The target is the twin-arginine translocation pathway signal protein from Rhodobacterales, possibly just one domain of it.

Target sequence: MGGAALMTPAQAAGIAPTPTMRGGANNYRPDAPIVDRIGGGGFWMTGTVRRAGDGAPLPGQRIQMWAHTTEGHERDPHSHGATLTDTNGVFRLEMPQIVPAFGQAHGHLAYDSGAFKTVFLRPLLASPNDTTLDVEFVLEPA

Starting binder: QEIEIDEDEDYESFTVIDLDGKEHKLILYENGTAILDGVRYFYDKPGKVPISIKARFTLENSSDYIEVELNQGTNTLIK

A model of the two together, with the target as the first chain:
């Protein structure tokens, strides 16, 4: 049974912050623009952003993402974009299909806006035909 | 001195930690090659098979290899 009306086990137990990836972000661009879509689309980068400890959703958080896709290299500025989390701490941004680079089919995401500690993610596609990635940021105050 | 990175080729670099706790620098290139401690290794099955969390790279013309695990928070040199 999750916590009664006020909490779930994750909220009560204090959920741990997401550790940052130690490397792979060589092509990170801190000024990626907020956009409705990167390129022609076809792949969905989705996820949630929550506060470490109580697990509260964090609305309005800027999440950047980039990848090597069918339309460009991860170093290219047009392969980068950003979006904001909604009132439920959910973000989503469409981009072209992610394809293998550096031996792996993967995306990159970053939180780097200062109020919480910076986190870089480098999720792998489970299958090269996957058309979505879903990730979680659990952020610790800076 | 570190092996010089090929300026004409895109790369990603990682800190990896071996089983003794020592840090190493791993460089991965788009073409499926890796450099670890100045030595070049090759991913045996480039292209079709995406590398999972763990990846094996083999020394040219040899059965010697390294195995790395790239994971959120900690990257490990296993062999």
């Amino acid at each position: 049974m999750g916590g009664a009306a006020l909490m779930t086990p994750a909220q009560a137990a204090g959920i741990a912050p997401t550790p940052t990836m130690r490397g792979g972000a060589n092509n990170y661009r801190p000024d990626a623009p907020i956009v409705d879509r990167i390129g022609g689309g076809g792949f969905w980068m989705t996820g949630t952003v929550r506060r470490a400890g109580d697990g509260a959703p964090l609305p309005g958080q800027r999440i950047q993402m980039w990848a090597h896709t069918t339309e460009g290299h991860e170093r290219d500025p047009h392969s980068h974009g950003a979006t904001l989390t909604d009132t439920n701490g959910v973000f989503r941004l469409e981009m072209p299909q992610i394809v293998p680079a550096f031996g792996q089919a993967h995306g990159h995401l970053a939180y780097d806006s200062g109020a919480f500690k910076t986190v870089f993610l480098r999720p792998l596609l489970a299958s090269p035909n996957d058309t979505t990635l879903d990730v979680e940021f659990v952020l610790e105050p800076a | 001195q570190e092996i010089e990175i090929d300026e004409d080729e895109d790369y990603e670099s990682f800190t990896v930690i071996d089983l003794d706790g020592k840090e190493h620098k791993l460089i991965l290139y788009e073409n499926g090659t890796a450099i670890l401690d100045g030595v070049r290794y090759f991913y045996d099955k480039p292209g079709k098979v995406p590398i999972s969390i763990k990846a094996r790279f083999t020394l040219e013309n040899s059965s010697d290899y390294i195995e790395v695990e790239l994971n959120q928070g900690t990257n490990t040199l296993i062999k």

All structures and effects on binding below come from computation, and none has been measured.

Round 1 tries S13Y and Q72W on the binder. Ser13, in the first strand, hydrogen-bonds to the target's Gly24 and Asn26. Gln72, in a loop, bonds to the backbone of target Pro19 and Phe120 and lies against Met21 and Leu121. The variant is predicted to be strongly affinity-lowering. No reliable complex emerges. Tryptophan probably cannot reproduce the glutamine amide's bonds, though either bulky ring could be responsible.

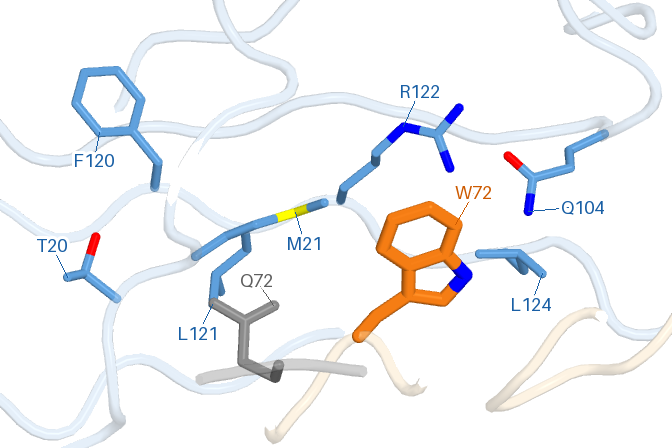
Q72W near target Met21, Phe120 and Leu121, with the old side chain gray, the new one orange and target residues blue. The close-ups each come from a single predicted structure, whose polar contacts are dashed; the description keeps to bonds found in a majority of the models.

Round 2 applies Y11M, I51G and E60D to the starting binder. Tyr11 rests on target Asn26, loop residue Ile51 rests on target Gly103 and Gln104, and Glu60 has no lasting contact. With these mutations, binding is expected to go up, and this becomes the working design. Met11 only grazes the target and Asp60 stays clear, but Gly51 forms a backbone hydrogen bond with target Leu125. The binder's Glu30 also settles against target His73. Glycine may let its loop approach more closely, although its effect isn't isolated.

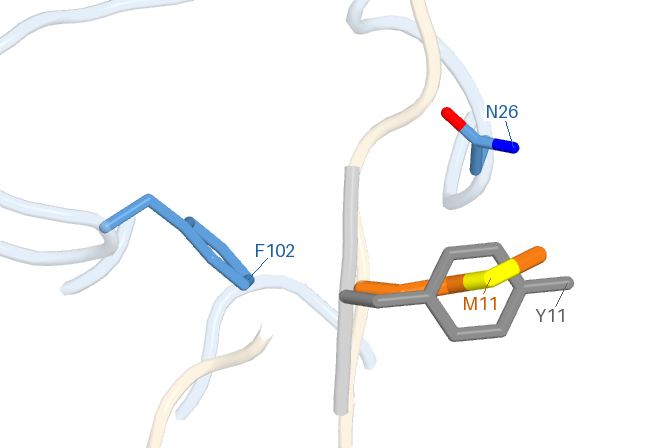
Y11M beside target Asn26 and Phe102.

Round 3 combines F14M and E30N. Phe14 lies across target Met21, Gly23, Gly24 and Arg122, while Glu30 bonds to target His73 and leans on Phe102. For this pair, predicted binding is far lower. The model finds no dependable pose. Glycines leave backbone exposed, which a flat ring may cover better than flexible methionine, but the shorter, neutral Asn30 could also contribute.

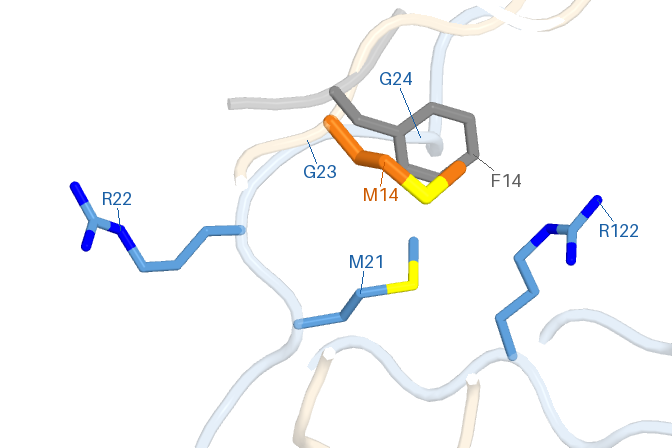
F14M among target Met21, Gly23, Gly24 and Arg122.

Round 4 brings S13E, P46I and S52T. Ser13 bonds to target Gly24 and Asn26, Pro46 has no regular partner, and Ser52 makes a backbone hydrogen bond with target Gln104. Modelled binding after these mutations: sharply reduced. The binder's placement is too uncertain for contacts to explain why.

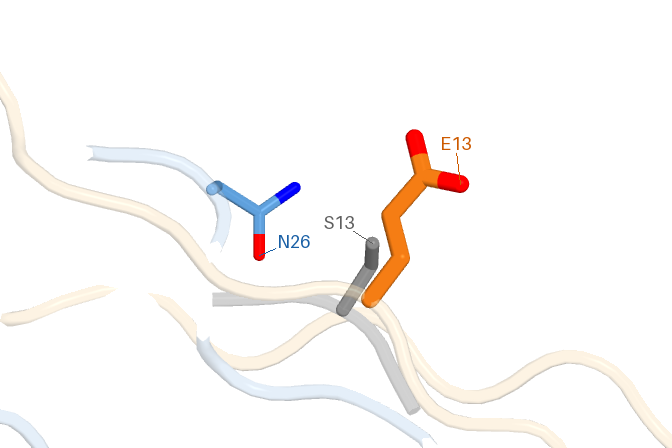
S13E by target Asn26, with the variant overlaid on the earlier pose.

Round 5 tests Y43I, P50D and Q72G, all in loops. Tyr43 touches target Gly103 and Pro50 touches target Pro128. Gln72 now bonds to the target backbone at Arg122 as well as Pro19 and Phe120. This variant comes out as strongly affinity-lowering in the prediction. Ile43 still reaches Gly103, but Asp50 drifts free and Gly72 only skims the surface. Losing the glutamine's hydrogen bonds is a likely part of the cost.

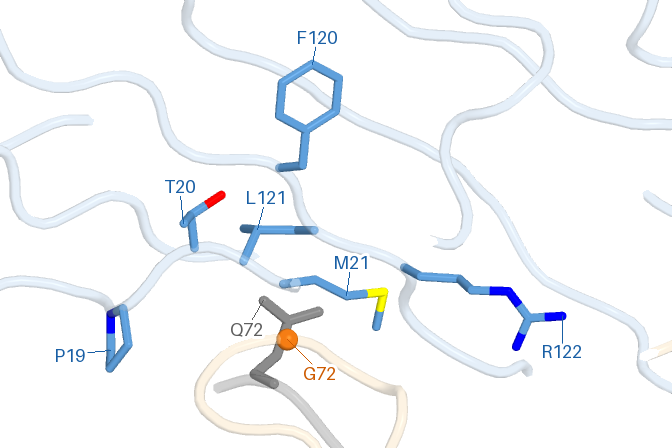
Q72G near target Pro19, Met21, Phe120 and Arg122.

Round 6 pairs E12A with L28I. Glu12 forms a salt bridge with target Arg122, bonds to His106 and His108, and lies against Gly24 and Phe102, despite the like charge of nearby target Glu74. Leu28, in the second strand, also touches Phe102. If both are applied, computed binding drops steeply. No convincing complex forms. Alanine can supply none of those polar side-chain interactions, so E12A is the likelier cause.

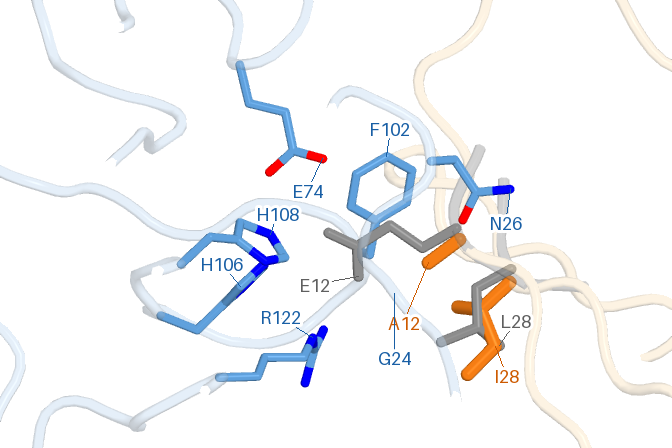
E12A and L28I around target Phe102, His106, His108 and Arg122, overlaid on the earlier pose.

Round 7 uses S13E, Y43V and Q72G. Ser13 holds target Gly24 and Asn26, Tyr43 covers target Gly103, and Gln72 bonds to the target backbone. Here, predicted binding is lower. Glu13 keeps the backbone bonds and loses only serine's extra bond to Asn26. Val43 and Gly72 make faint contact, and the binder's Leu28 leaves target Phe102. The smaller side chains at 43 and 72 seem the more probable cause.

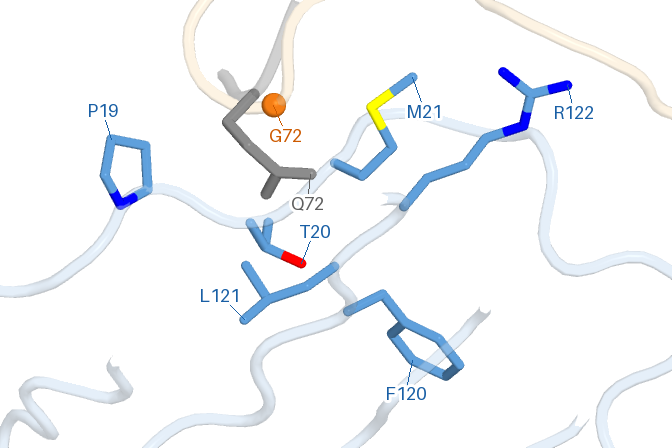
Q72G facing target Pro19, Thr20 and Met21.

Round 8 introduces L28R, Y43F and Q72I. Leu28 sits on target Phe102, Tyr43 on target Gly103, and Gln72 against target Met21 and Leu121, with its usual backbone partners. Expected binding after the three: greatly reduced. There is no trustworthy pose to inspect. Isoleucine has no hydrogen-bonding side chain, and arginine puts charge into a hydrophobic contact, so either might be costly.

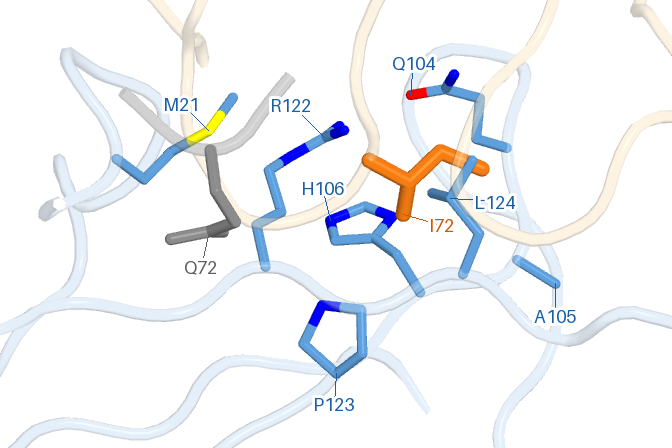
Q72I near target Met21, His106 and Arg122, overlaid on the earlier pose.

Round 9 makes E12D, Y29E and E30R. Glu12 engages target His106, His108 and Arg122, Tyr29 brushes target Phe102, and Glu30 bonds to target His73. The prediction marks this variant as strongly affinity-lowering. The complex is poorly defined. Aspartate may be too short for Glu12's partners, and Arg30 could be repelled by target Arg75.

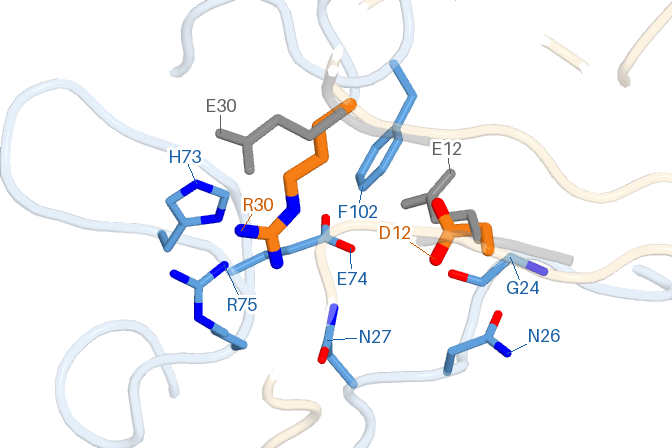
E12D and E30R near target His73, Glu74, Arg75 and Phe102, overlaid on the earlier pose.

Round 10 tries G47E, N71T and Q72G. Gly47 has no consistent contact, Asn71 grazes target Met21, and Gln72 grips the target backbone at Pro19, Phe120 and Arg122. With these applied, binding is predicted to fall a long way. None of the new residues holds a stable contact. Gln72 is the only one replaced that was well engaged, which again points to its importance.

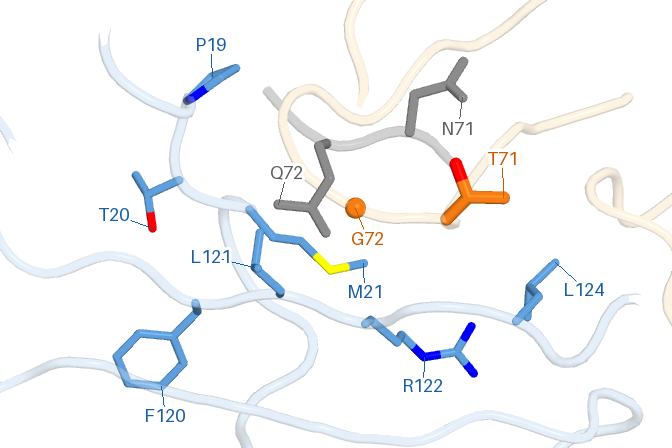
Q72G and N71T near target Pro19, Met21 and Arg122.

Round 11 combines E12D with I17T. Glu12 reaches target His106, His108 and Arg122, whereas Ile17 just brushes target Arg22. For this variant, modelled binding is much lower. Again no pose is dependable. Aspartate keeps the charge but is one carbon shorter, so reach probably matters at position 12, although I17T might have disturbed the binder's strand.

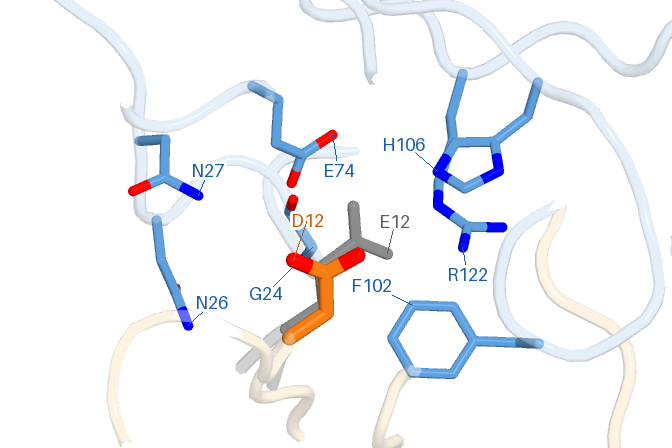
E12D near target Gly24, His106 and Arg122.

Round 12 tests D10Q, Y43Q and L70W. Loop residue Asp10 forms a salt bridge with target Arg75 and bonds to His73. Tyr43 touches target Gly103, and Leu70 lightly meets target Met21, Gln104 and Arg122. Computed binding afterward: heavily reduced. Gln10 stays in contact but loses both polar interactions. Gln43 still touches Gly103, and Trp70 presses on target Met21, Gln104 and Leu124. The added packing may not repay the lost charge pair, or the tryptophan may itself fit badly.

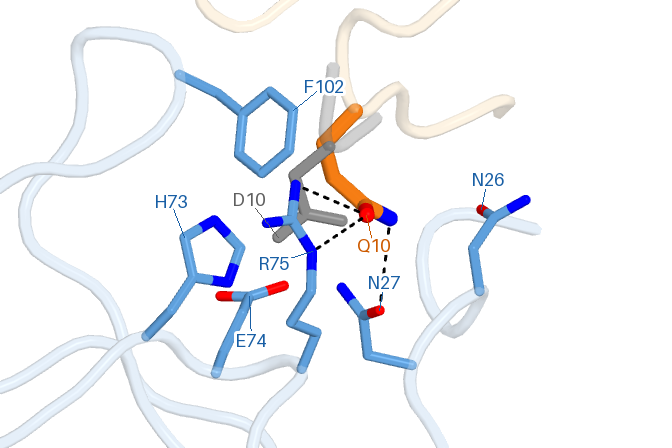
D10Q beside target His73, Arg75 and Phe102.

Round 13 applies S13E and F57R. Ser13 bonds to target Gly24 and Asn26, and Phe57 is in a loop with no lasting target contact. The variant is predicted to be affinity-enhancing and becomes the working design. Glu13 preserves the backbone bonds, while Arg57 stays off the target. The binder's Met11 now packs against target Asn26, and its Ile53 against target Gln104. The gain may be indirect, but serine's side-chain bond appears dispensable.

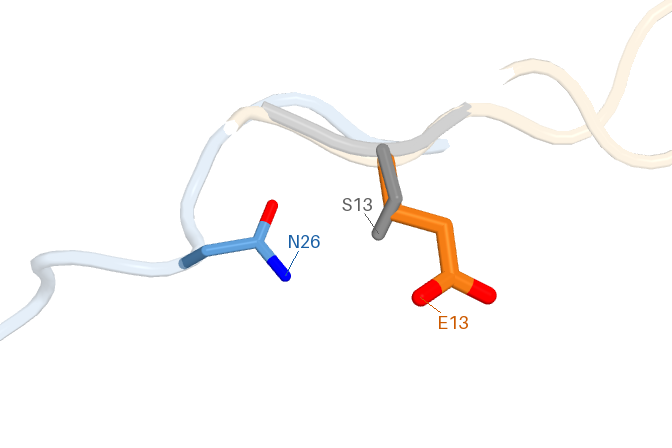
S13E next to target Asn26.

Round 14 makes T15Q and P46I. Thr15 pairs its backbone with target Arg22 and also packs against it, while Pro46 now grazes target Gly103. With this pair, binding is expected to rise, and both mutations join the working design. Gln15 keeps the backbone bond, and Ile46 reaches target Pro100, a hydrophobic contact that may outweigh the lost salt bridge between binder Glu23 and target Arg22. With S13E and P46I both accepted, S52T becomes the suspect in round 4, though the background has changed.

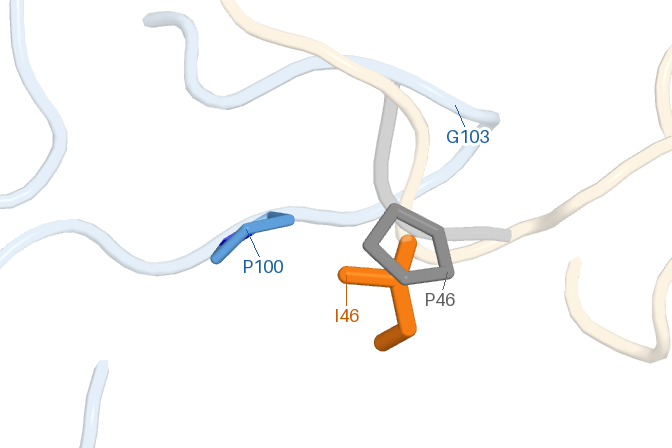
P46I by target Pro100 and Gly103.

Round 15 tries Y29K and E30Y. Tyr29 brushes target Phe102. Glu30 now bonds to target His68 and His73, pairs with Arg75 and touches Phe102. For these mutations, predicted binding is about steady, so the working design stays. Lys29 remains marginal, while Tyr30 lies against target His68, His73, Ala101 and Phe102. Aromatic packing seems able to replace the polar interactions here.

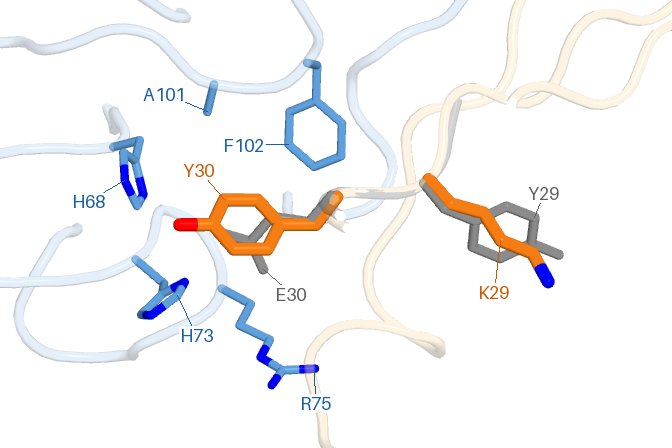
E30Y and Y29K around target His68, His73, Ala101 and Phe102.

Round 16 brings E4D, Q15T and G73E. Glu4 has no regular contact, Gln15 pairs with the backbone of target Arg22, and Gly73 does the same with target Thr20. Modelled binding after the change: far weaker. Asp4 stays clear, Thr15 and Glu73 lose those backbone bonds, and Glu73 meets target Leu124 instead. The binder's Ile46 also leaves target Pro100. Threonine made its bond in earlier designs, so a side chain at 73 has probably shifted the fit.

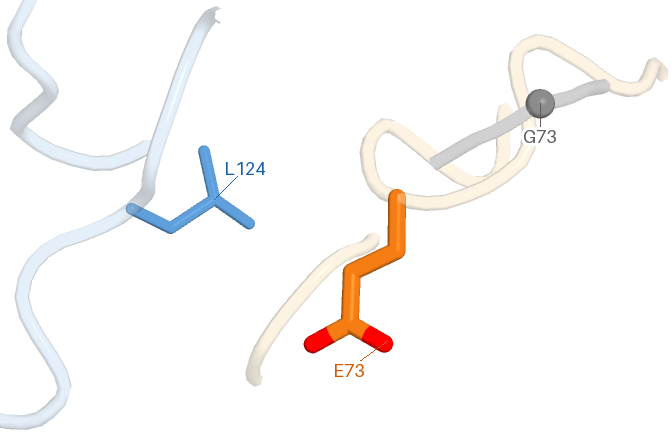
G73E by target Leu124, with the old binder overlaid on the new pose.

Round 17 pairs D10Y with Q72L. Asp10 has its salt bridge to target Arg75 and now bonds to target Asn27, while Gln72 holds target Pro19, Phe120 and Arg122. This variant is computed to be strongly affinity-lowering. Tyr10 makes only glancing contact, and Leu72 retains just a backbone bond with Arg122. The binder's Glu12 also loses its bond to target His106. Stripping polar groups from both sites probably loosens the interface.

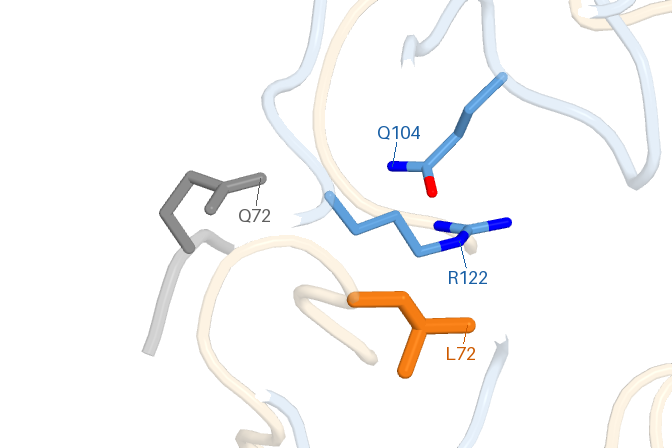
Q72L near target Gln104 and Arg122.

Round 18 tests M11K and F14Y. Met11 rests on target Asn26, and Phe14 covers target Met21, Gly23, Gly24 and Arg122. If both are applied, predicted binding stays roughly flat, and the working design is kept. Lys11 makes only light contact. Tyr14 preserves the ring's packing and adds a hydrogen bond to Arg122, suggesting that either aromatic ring suits this site.

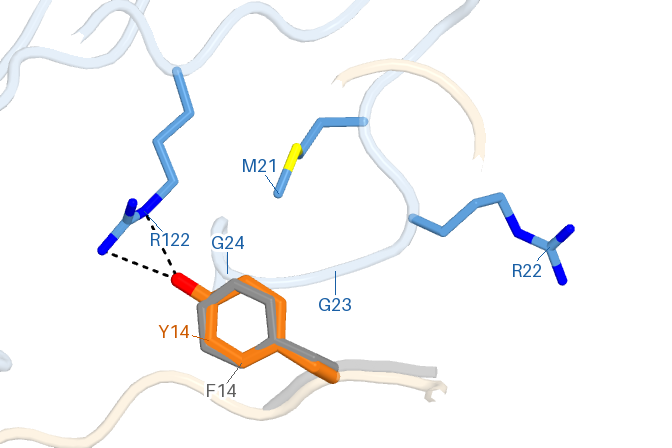
F14Y among target Met21, Gly23, Gly24 and Arg122.

The best design overall comes from round 14 and carries Y11M, S13E, T15Q, P46I, I51G, F57R and E60D. It is predicted to bind far better than the starting binder, with a confidently modelled interface.

Final binder: QEIEIDEDEDMEEFQVIDLDGKEHKLILYENGTAILDGVRYFYDKIGKVPGSIKARRTLDNSSDYIEVELNQGTNTLIK

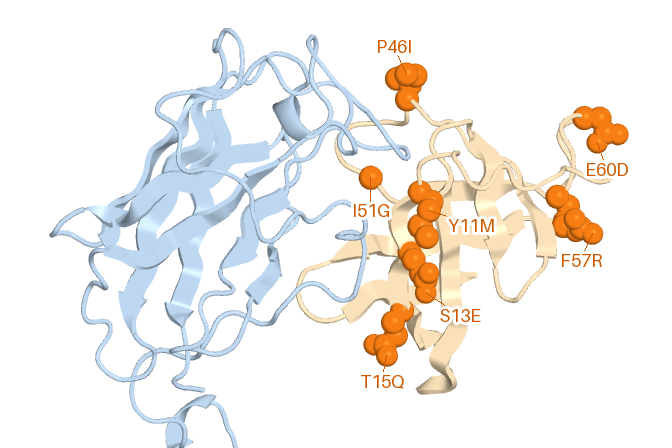
The final complex, with the target pale blue, the binder pale orange and side chains that differ from the start as orange spheres.

For this target, the predictions favor a binder strand whose backbone, at positions 13 and 15, pairs with the target's Arg22 to Asn26 stretch. Along that strand they favor a full-length glutamate at 12 for target His106, His108 and Arg122, and an aromatic ring at 14 over target Gly23 and Gly24. Close by, they favor aspartate at 10 facing target Arg75. Another anchor appears to be binder Gln72, whose amide suits the exposed target backbone, with Gly73 beside it bonding to target Thr20.

Position 30 accepts glutamate or tyrosine, and 11 and 29 appear tolerant. Glycine at 51 and isoleucine at 46 accompany predicted gains along the target's loops. Every variant replacing Asp10, Glu12, Leu28, Tyr43, Gln72 or Gly73 fares worse, though mutations always come in groups, so individual blame is inferred. Above all, the predictions argue against shortening Glu12, neutralizing Asp10, or trading Gln72 for glycine or a hydrophobic side chain.